# Substitutions in a minibinder against an Oceanospirillaceae DNA-binding protein

The target was a DNA-binding protein from Oceanospirillaceae, or possibly one domain of it.

Target sequence: MSTPLDRFLLLLEVEGVKLPWLEERTGIKRKRWATVKAGSVEMRAAETEALAKLWPEYGYWLATGEELPEAGQISPMTKREQKRLKPTPKAG

Starting binder: DSEEFLREFRDMLYEPRNRKEGKKALKEFLKENLGFNEYEAEVIVAILYNSPTPNRLKLLRAIVRKFRRRKGE

Modelled complex:
């Protein structure tokens, strides 16, 4: 069973976003994101809620590790797989 | 019964002036009846209220049905 931190790390990897970008979009300081990412502190619901506002489709998975595809709640891996199956070719 | 419970929460999900009370009641339902922990329940409440109003009941219903399937299996 994945942890909230494991899911945060996977989200960062799949989406390719950087901590300064997260600070700009969430208002949560990049130093806070860095300590969460490093595992130095527990990931709190507030951080997860901020991520869920940016990616509404990941909220349930971020919270629980489970998906609800019938309600549009998926994981970053599922979204990436969906994009592979229905590619929108764009060189950049 | 899940349908009876969902009717109880329907007005709270669609009534913005009672949003604080609705969030509290829903969090307690998730924890007490569906077994979510505080972290999970807090985030689930947030995603429900961040959803477009027409979809909130649909999302909550899906969550309840998934829980029932897991317990029944």
């Amino acid at each position: 069973m994945s942890t909230p931190l494991d899911r945060f790390l996977l989200l960062l990897e799949v989406e390719g976003v950087k901590l300064p970008w997260l600070e700009e979009r969430t208002g949560i300081k990049r130093k806070r994101w860095a300590t969460v990412k490093a595992g130095s502190v527990e990931m709190r619901a507030a951080e997860t809620e901020a991520l869920a506002k940016l990616w509404p489709e990941y909220g349930y998975w971020l919270a629980t590790g489970e998906e609800l595809p019938e309600a549009g709640q998926i994981s970053p891996m599922t979204k990436r797989e969906q994009k592979r199956l229905k590619p929108t070719p764009k060189a950049g | 019964d899940s349908e009876e419970f969902l009717r109880e929460f329907r007005d709270m999900l669609y009534e913005p002036r009672n949003r604080k009370e609705g969030k509290k009641a829903l969090k307690e339902f998730l924890k007490e009846n569906l077994g979510f922990n505080e972290y999970e329940a807090e985030v689930i409440v947030a995603i429900l209220y961040n959803s477009p109003t027409p979809n909130r009941l649909k999302l909550l219903r899906a969550i309840v049905r998934k829980f029932r399937r897991r317990k029944g299996e």

All structures and binding outcomes here were computed predictions, not experimental measurements.

## Binder helix 3

The first design changed the binder by Tyr39→Met + Glu40→Leu + Ala62→His, a large predicted setback. Binder Tyr39 had nestled among target Pro4, Arg44, Ala45, Thr48 and Ala63 and hydrogen-bonded to Thr48, while the other two residues only grazed the target. Losing the ring may have mattered, but the variant could not be placed reliably. The starting binder remained the baseline.

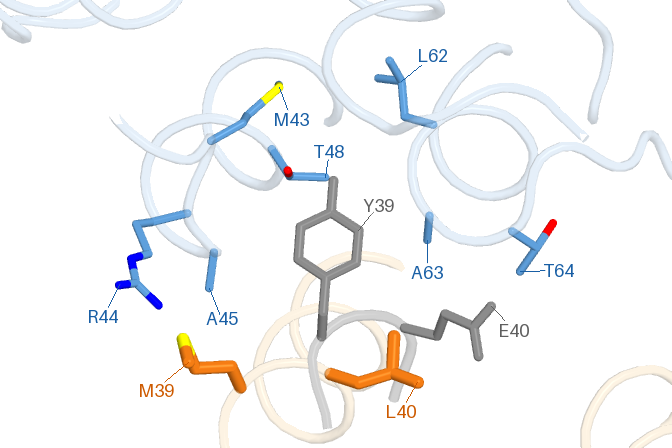
Tyr39→Met + Glu40→Leu near target Arg44, Thr48 and Ala63, with old side chains gray, new ones orange and target residues blue. These views use one predicted model apiece and draw its polar contacts as dashes; the text follows the consensus of the predictions, so the two can differ.

The Lys23→His + Glu42→Ser + Ile47→Asn design outperformed the baseline in predicted binding and replaced it. Binder Ser42 removed a negative charge beside target Glu49, plausibly easing repulsion. Binder Asn47 stayed against target Gly59 and traded packing on Tyr60 for a hydrogen bond to Gln73, which binder Leu59 now also touched. Position 23 made no lasting contact, and no substitution could be credited alone.

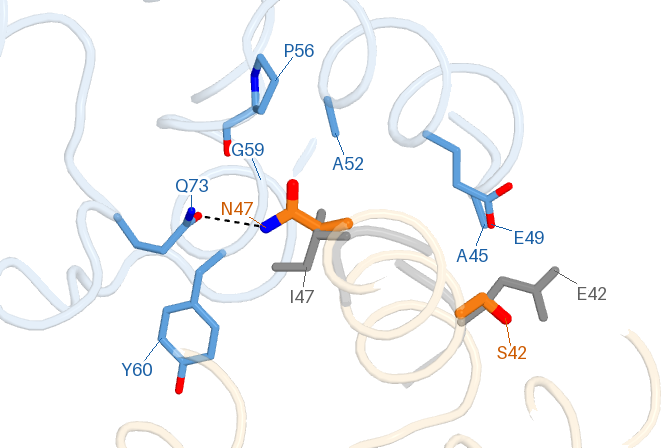
Ile47→Asn + Glu42→Ser with target Glu49, Gly59, Tyr60 and Gln73.

With Asn50→Asp + Ser51→Leu added, the binder was expected to outbind the baseline, and both were carried forward. Binder Asp50 turned simple packing on target Lys53 into a salt bridge, a likelier source of the gain than Leu51 brushing target Pro56. Target Glu49 also picked up a hydrogen bond from binder Ser42 and packing from binder Val43.

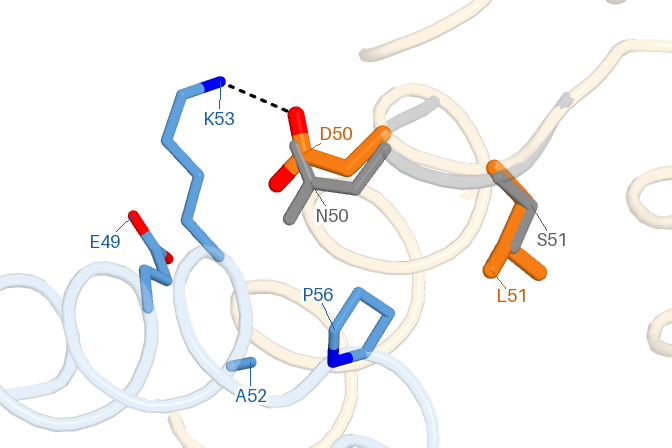
Asn50→Asp + Ser51→Leu beside target Lys53 and Pro56.

## The binder's N-terminal region

Next came Asp1→Ser + Tyr14→Arg, with no net effect on modelled binding. Neither binder position engaged the target before or after, which probably explained the tolerance, although binder Phe36 lost its contact with target Tyr60. The baseline was kept.

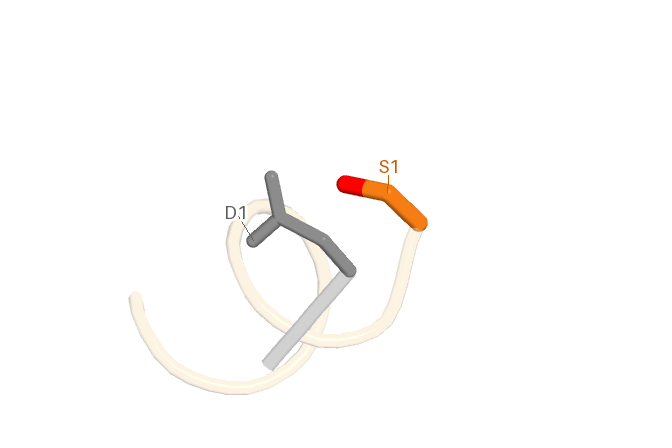
Asp1→Ser, with no target residue near enough to draw.

## The face formed by binder helices 3 and 4

For Ala46→Leu + Lys58→Phe, the prediction was a major setback. Binder Leu46 still lay against target Glu49, and Phe58 reached target Glu70 as well as Ala71. However, binder Ser42 and Val43 lost their hold on Glu49, and binder Asp50 ended up near that like charge. Binder Asn47 also lost a hydrogen bond that, in the baseline, went to the backbone of target Pro56. The added bulk may have shifted helix 3.

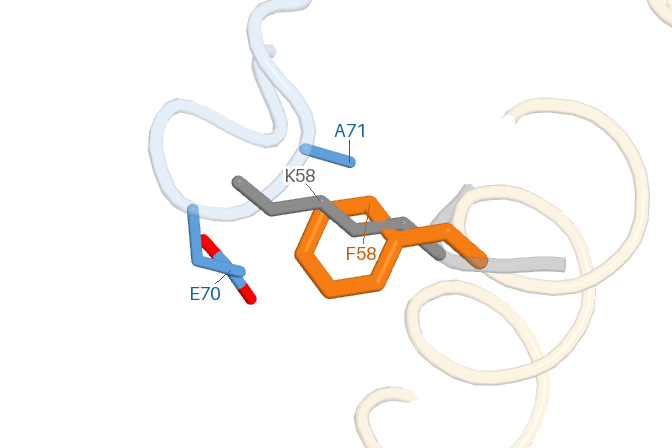
Lys58→Phe next to target Glu70 and Ala71.

The Tyr39→Phe + Glu40→His + Ile63→Met design fell far below the baseline in computed binding. Binder Phe39 kept the ring's packing without the bond to target Thr48, His40 bonded to the backbone of target Ala63, and Met63 held target Tyr60 but lost Leu68. Binder Phe36 also left target Thr64, and the bond from binder Asn47 to target Pro56 disappeared. The damage could not be assigned to one substitution.

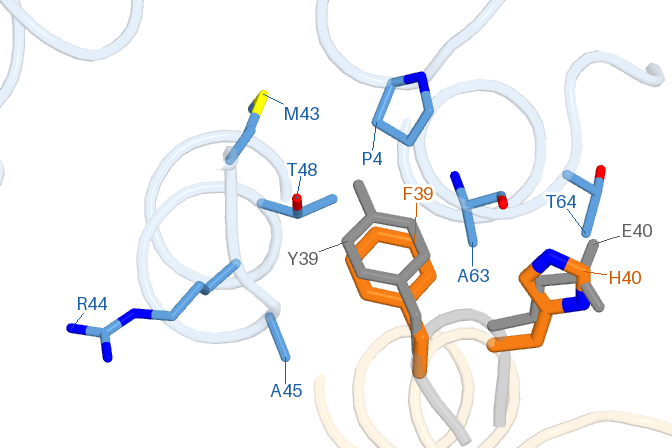
Tyr39→Phe + Glu40→His near target Thr48, Ala63 and Thr64.

Carrying Val43→Leu + Asn47→Asp + Ile63→Phe, the binder was predicted to underperform severely. No dependable complex emerged, leaving only the old contacts as clues. Binder Val43 had fitted among target Ala45, Thr48, Glu49 and Ala63, and binder Ile63 against target Tyr60 and Leu68, so larger residues may have crowded these sites. Aspartate also lacks the amide that lets asparagine donate a hydrogen bond to a backbone carbonyl.

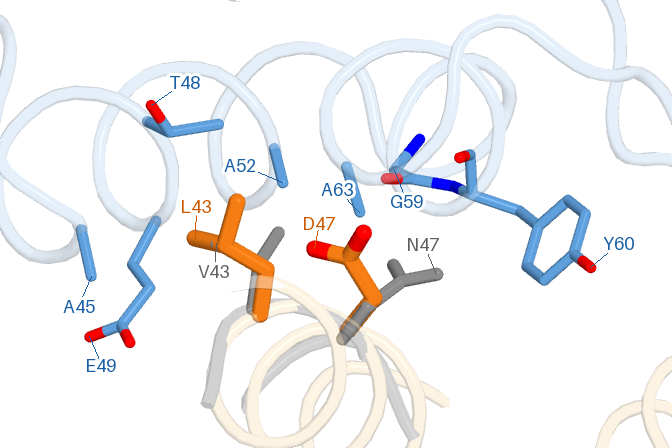
Asn47→Asp + Val43→Leu laid onto the earlier design's pose, near target Ala45, Thr48, Gly59 and Tyr60.

## Binder Tyr39 and the flanking contacts

The binder was changed by Phe36→Asp + Ser42→Arg, and predicted binding was impaired. Binder Arg42 formed a salt bridge with target Glu49, but Asp36 gave up the ring's packing on target Tyr60 and Thr64. Binder Lys66 also lost packing on target Glu66 and its bond to the Glu67 backbone. The new charge pair apparently could not cover those losses.

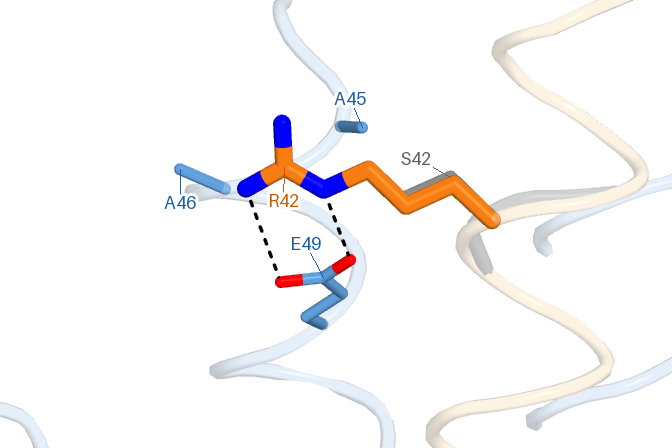
Ser42→Arg with target Ala45, Ala46 and Glu49.

Tyr39→Phe + Ala62→Phe + Arg70→Pro amounted to a predicted setback. Binder Phe39 again lacked the bond to target Thr48, while Phe62 touched target Glu70 and Ala71 instead of Leu68 and Glu70. Binder Pro70 removed a salt bridge to target Glu66 and, having no backbone NH, may also have frayed helix 4.

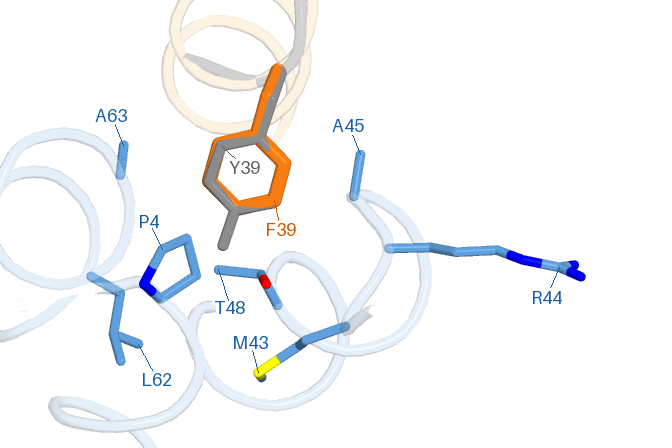
Tyr39→Phe among target Pro4, Arg44, Thr48 and Ala63.

The Ser2→Glu + Tyr39→Phe design paralleled the baseline in modelled binding and was not adopted. Binder position 2 stayed clear of the interface, and Phe39 kept all of tyrosine's packing partners. The hydroxyl's bond to target Thr48 therefore looked dispensable, pointing to the accompanying substitutions in the earlier Phe39 setbacks.

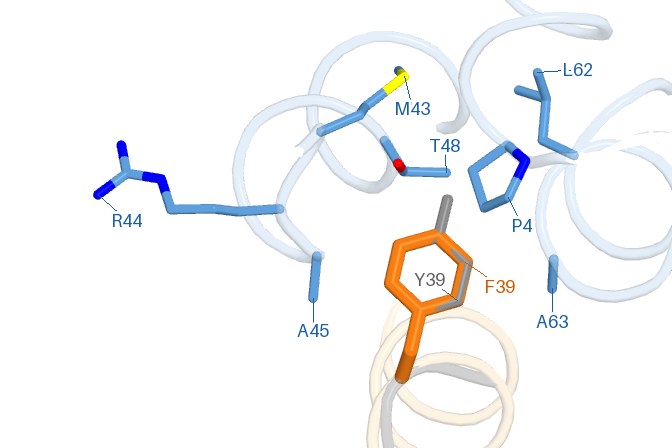
Tyr39→Phe beside target Arg44, Ala45 and Thr48.

With Asp1→Ser + Tyr39→Phe, the binder was expected to track the baseline closely, so the baseline stood. The binder's first residue remained unengaged, and the ring packed as before. This reinforced the inference that the aromatic ring mattered more than its hydroxyl.

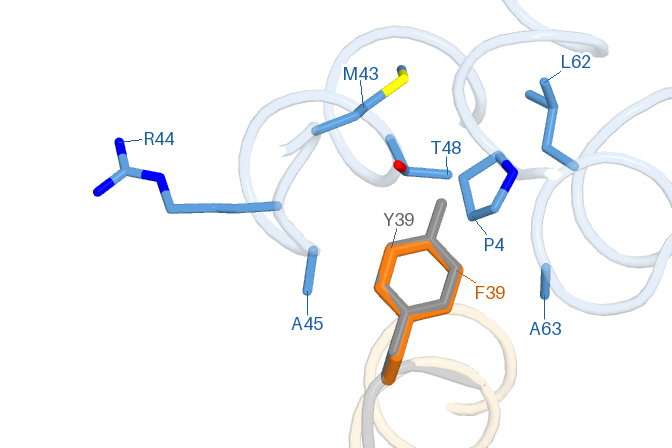
Tyr39→Phe with target Pro4, Thr48 and Ala63.

## Along binder helix 3 and its neighbors

The substitutions Glu40→His + Asn47→Met + Ala62→His sharply impaired predicted binding. The variant had no trustworthy placement on the target. Binder Met47 could not have reproduced asparagine's bond to target Pro56, and His62 may have been too bulky where alanine had met target Leu68 and Glu70, but neither explanation was isolated.

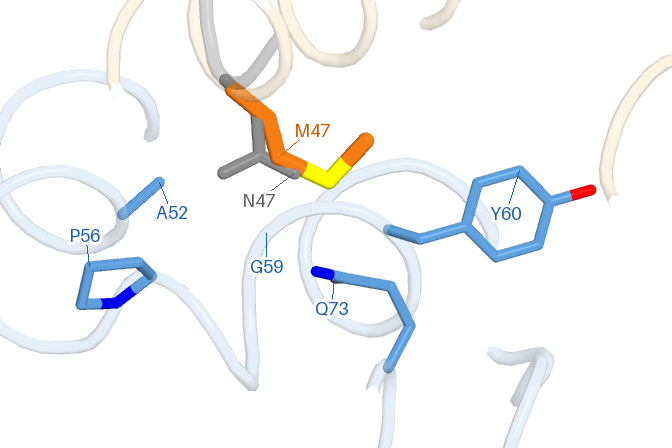
Asn47→Met overlaid on the earlier design's pose, near target Pro56, Gly59 and Gln73.

Asn47→Gly + Asp50→Asn came out as a neutral change in the prediction and was not kept. The binder lost its hydrogen bonds to target Pro56 and Glu49 and its salt bridge to Lys53. Meanwhile, binder Val43, Ile44 and Ala46 gained packing on target Leu62, Ala63 and Lys53, respectively. Tiny glycine may have let the helix resettle, exchanging polar contacts for packing.

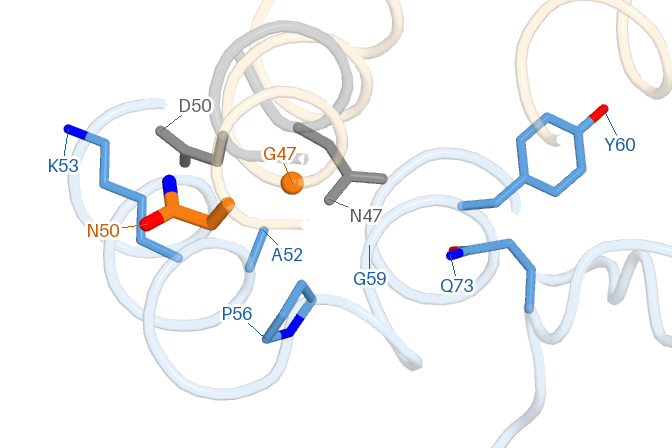
Asn47→Gly + Asp50→Asn near target Ala52, Lys53 and Pro56.

The Ser42→His + Val43→Phe + Lys58→Val design trailed the baseline by a wide margin in computed binding. Its bound arrangement was too uncertain to read. Phenylalanine may have overfilled the site of binder Val43, although the design also replaced the serine bonded to target Glu49 and the lysine resting on target Ala71.

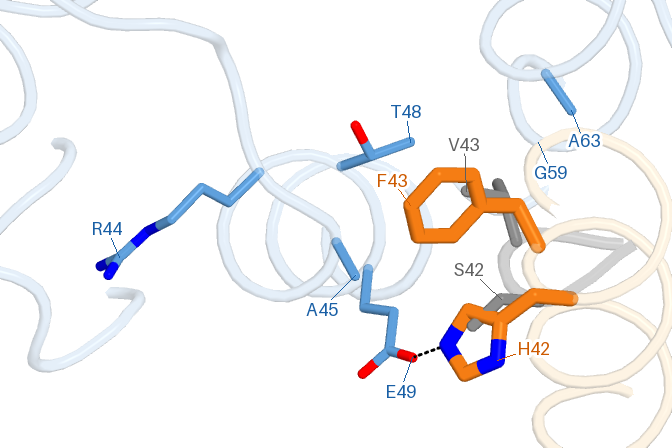
Val43→Phe + Ser42→His with target Ala45, Thr48, Glu49 and Ala63.

Given Glu40→Pro + Ile44→Leu + Leu59→His, the binder was predicted to fall far short of the baseline. Binder Ile44 had leaned on target Tyr60, and Leu59 on target Ala71 and Gln73. Reshaping those contacts or putting proline in helix 3 could have been responsible, but there was no reliable complex to inspect.

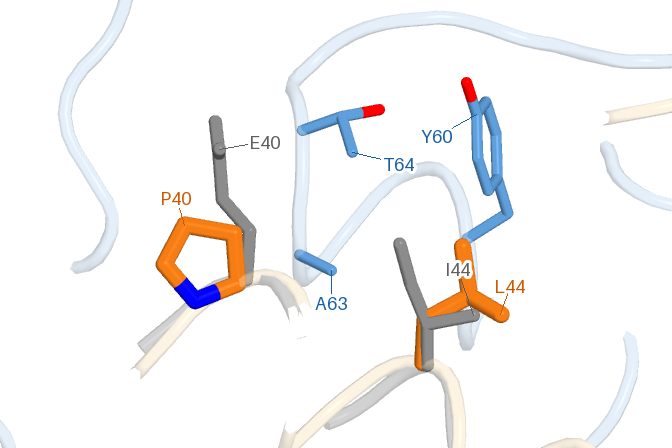
Glu40→Pro + Ile44→Leu superimposed on the earlier design's pose, beside target Tyr60, Ala63 and Thr64.

Changing the binder by Leu34→Tyr + Tyr39→Phe weakened modelled binding. Binder position 34 had no persistent target contact in either form, yet binder Leu59 lost touch with target Gln73. Since Phe39 had been tolerated, Tyr34 was the likelier cause, perhaps through the binder's own fold. The contacts alone did not explain it.

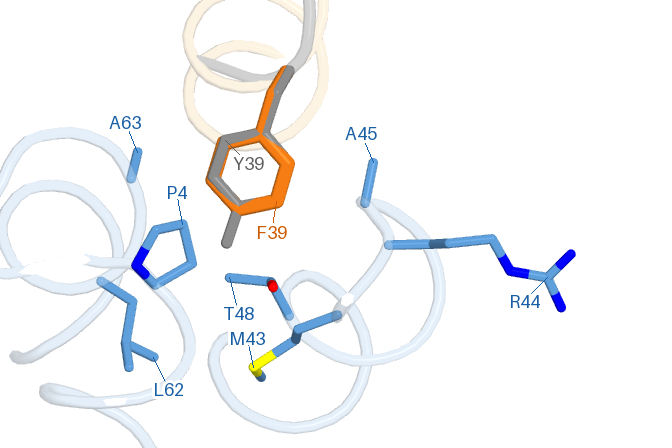
Tyr39→Phe near target Pro4, Ala45 and Thr48.

For Val43→Ile + Lys58→Met + Arg70→Lys, the predicted result was neutral, leaving the baseline in place. Binder Ile43 kept valine's partners, Met58 still met target Ala71, and Lys70 preserved the salt bridge to target Glu66. Conserving these interactions apparently sufficed, even though binder Tyr39 slipped off target Ala63.

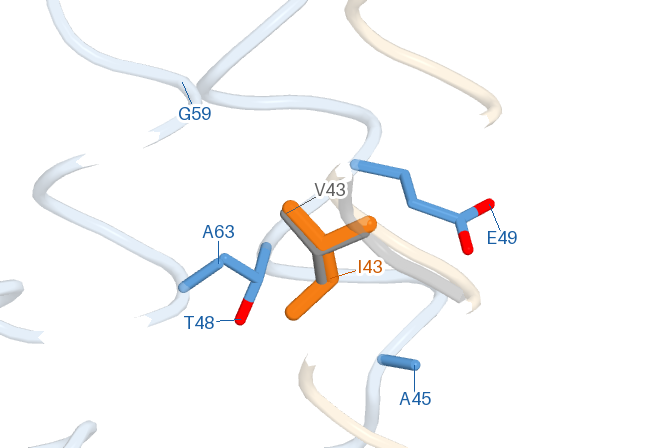
Val43→Ile among target Ala45, Thr48, Glu49 and Ala63.

The Phe36→Asn + Glu40→Ala + Ala46→Val design underperformed the baseline in predicted binding. Binder Ala40 settled against target Ala63 and Val46 stayed on target Glu49, but Asn36 lost target Tyr60 and Thr64. As with Asp36, a small polar residue seemed a poor stand-in for the ring, though neither was tried alone.

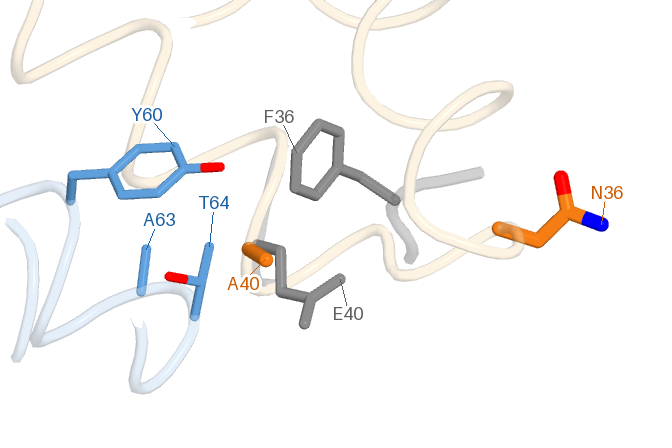
Glu40→Ala + Phe36→Asn beside target Tyr60, Ala63 and Thr64.

## The whole interface

The best design by predicted binding carried Lys23→His + Glu42→Ser + Ile47→Asn + Asn50→Asp + Ser51→Leu.

Final binder: DSEEFLREFRDMLYEPRNRKEGHKALKEFLKENLGFNEYEASVIVANLYDLPTPNRLKLLRAIVRKFRRRKGE

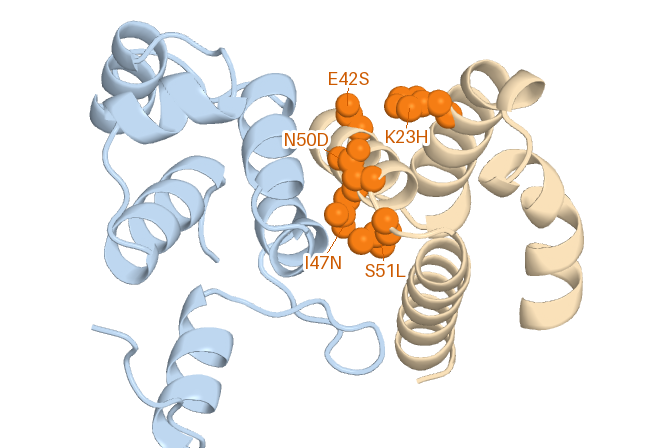
The final complex, with the target pale blue, the binder pale orange and side chains that differ from the start as orange spheres.

The predictions favored a binder with a closely fitted hydrophobic center. That meant an aromatic ring at 39, either Tyr or Phe, and a β-branched Val or Ile at 43, both facing target Ala45 and Thr48. Binder Phe36, Ile44 and Ile63 covered target Tyr60.

Around that center, they favored complementary polar groups: binder Ser42 at target Glu49, Asn47 at the backbone of target Pro56, and Asp50 at target Lys53, although Gly47 with Asn50 did about as well. On binder helix 4, Lys66 and either Arg or Lys at 70 paired with target Glu66, while Leu59 lay against target Ala71 and Gln73.

They disfavored designs with small polar residues at binder position 36, Leu or Phe at 43, larger replacements for Ala46 or Ala62, substitutions of Ile63, or proline in the contacting helices. Those substitutions always came with others, so each warning remains an inference.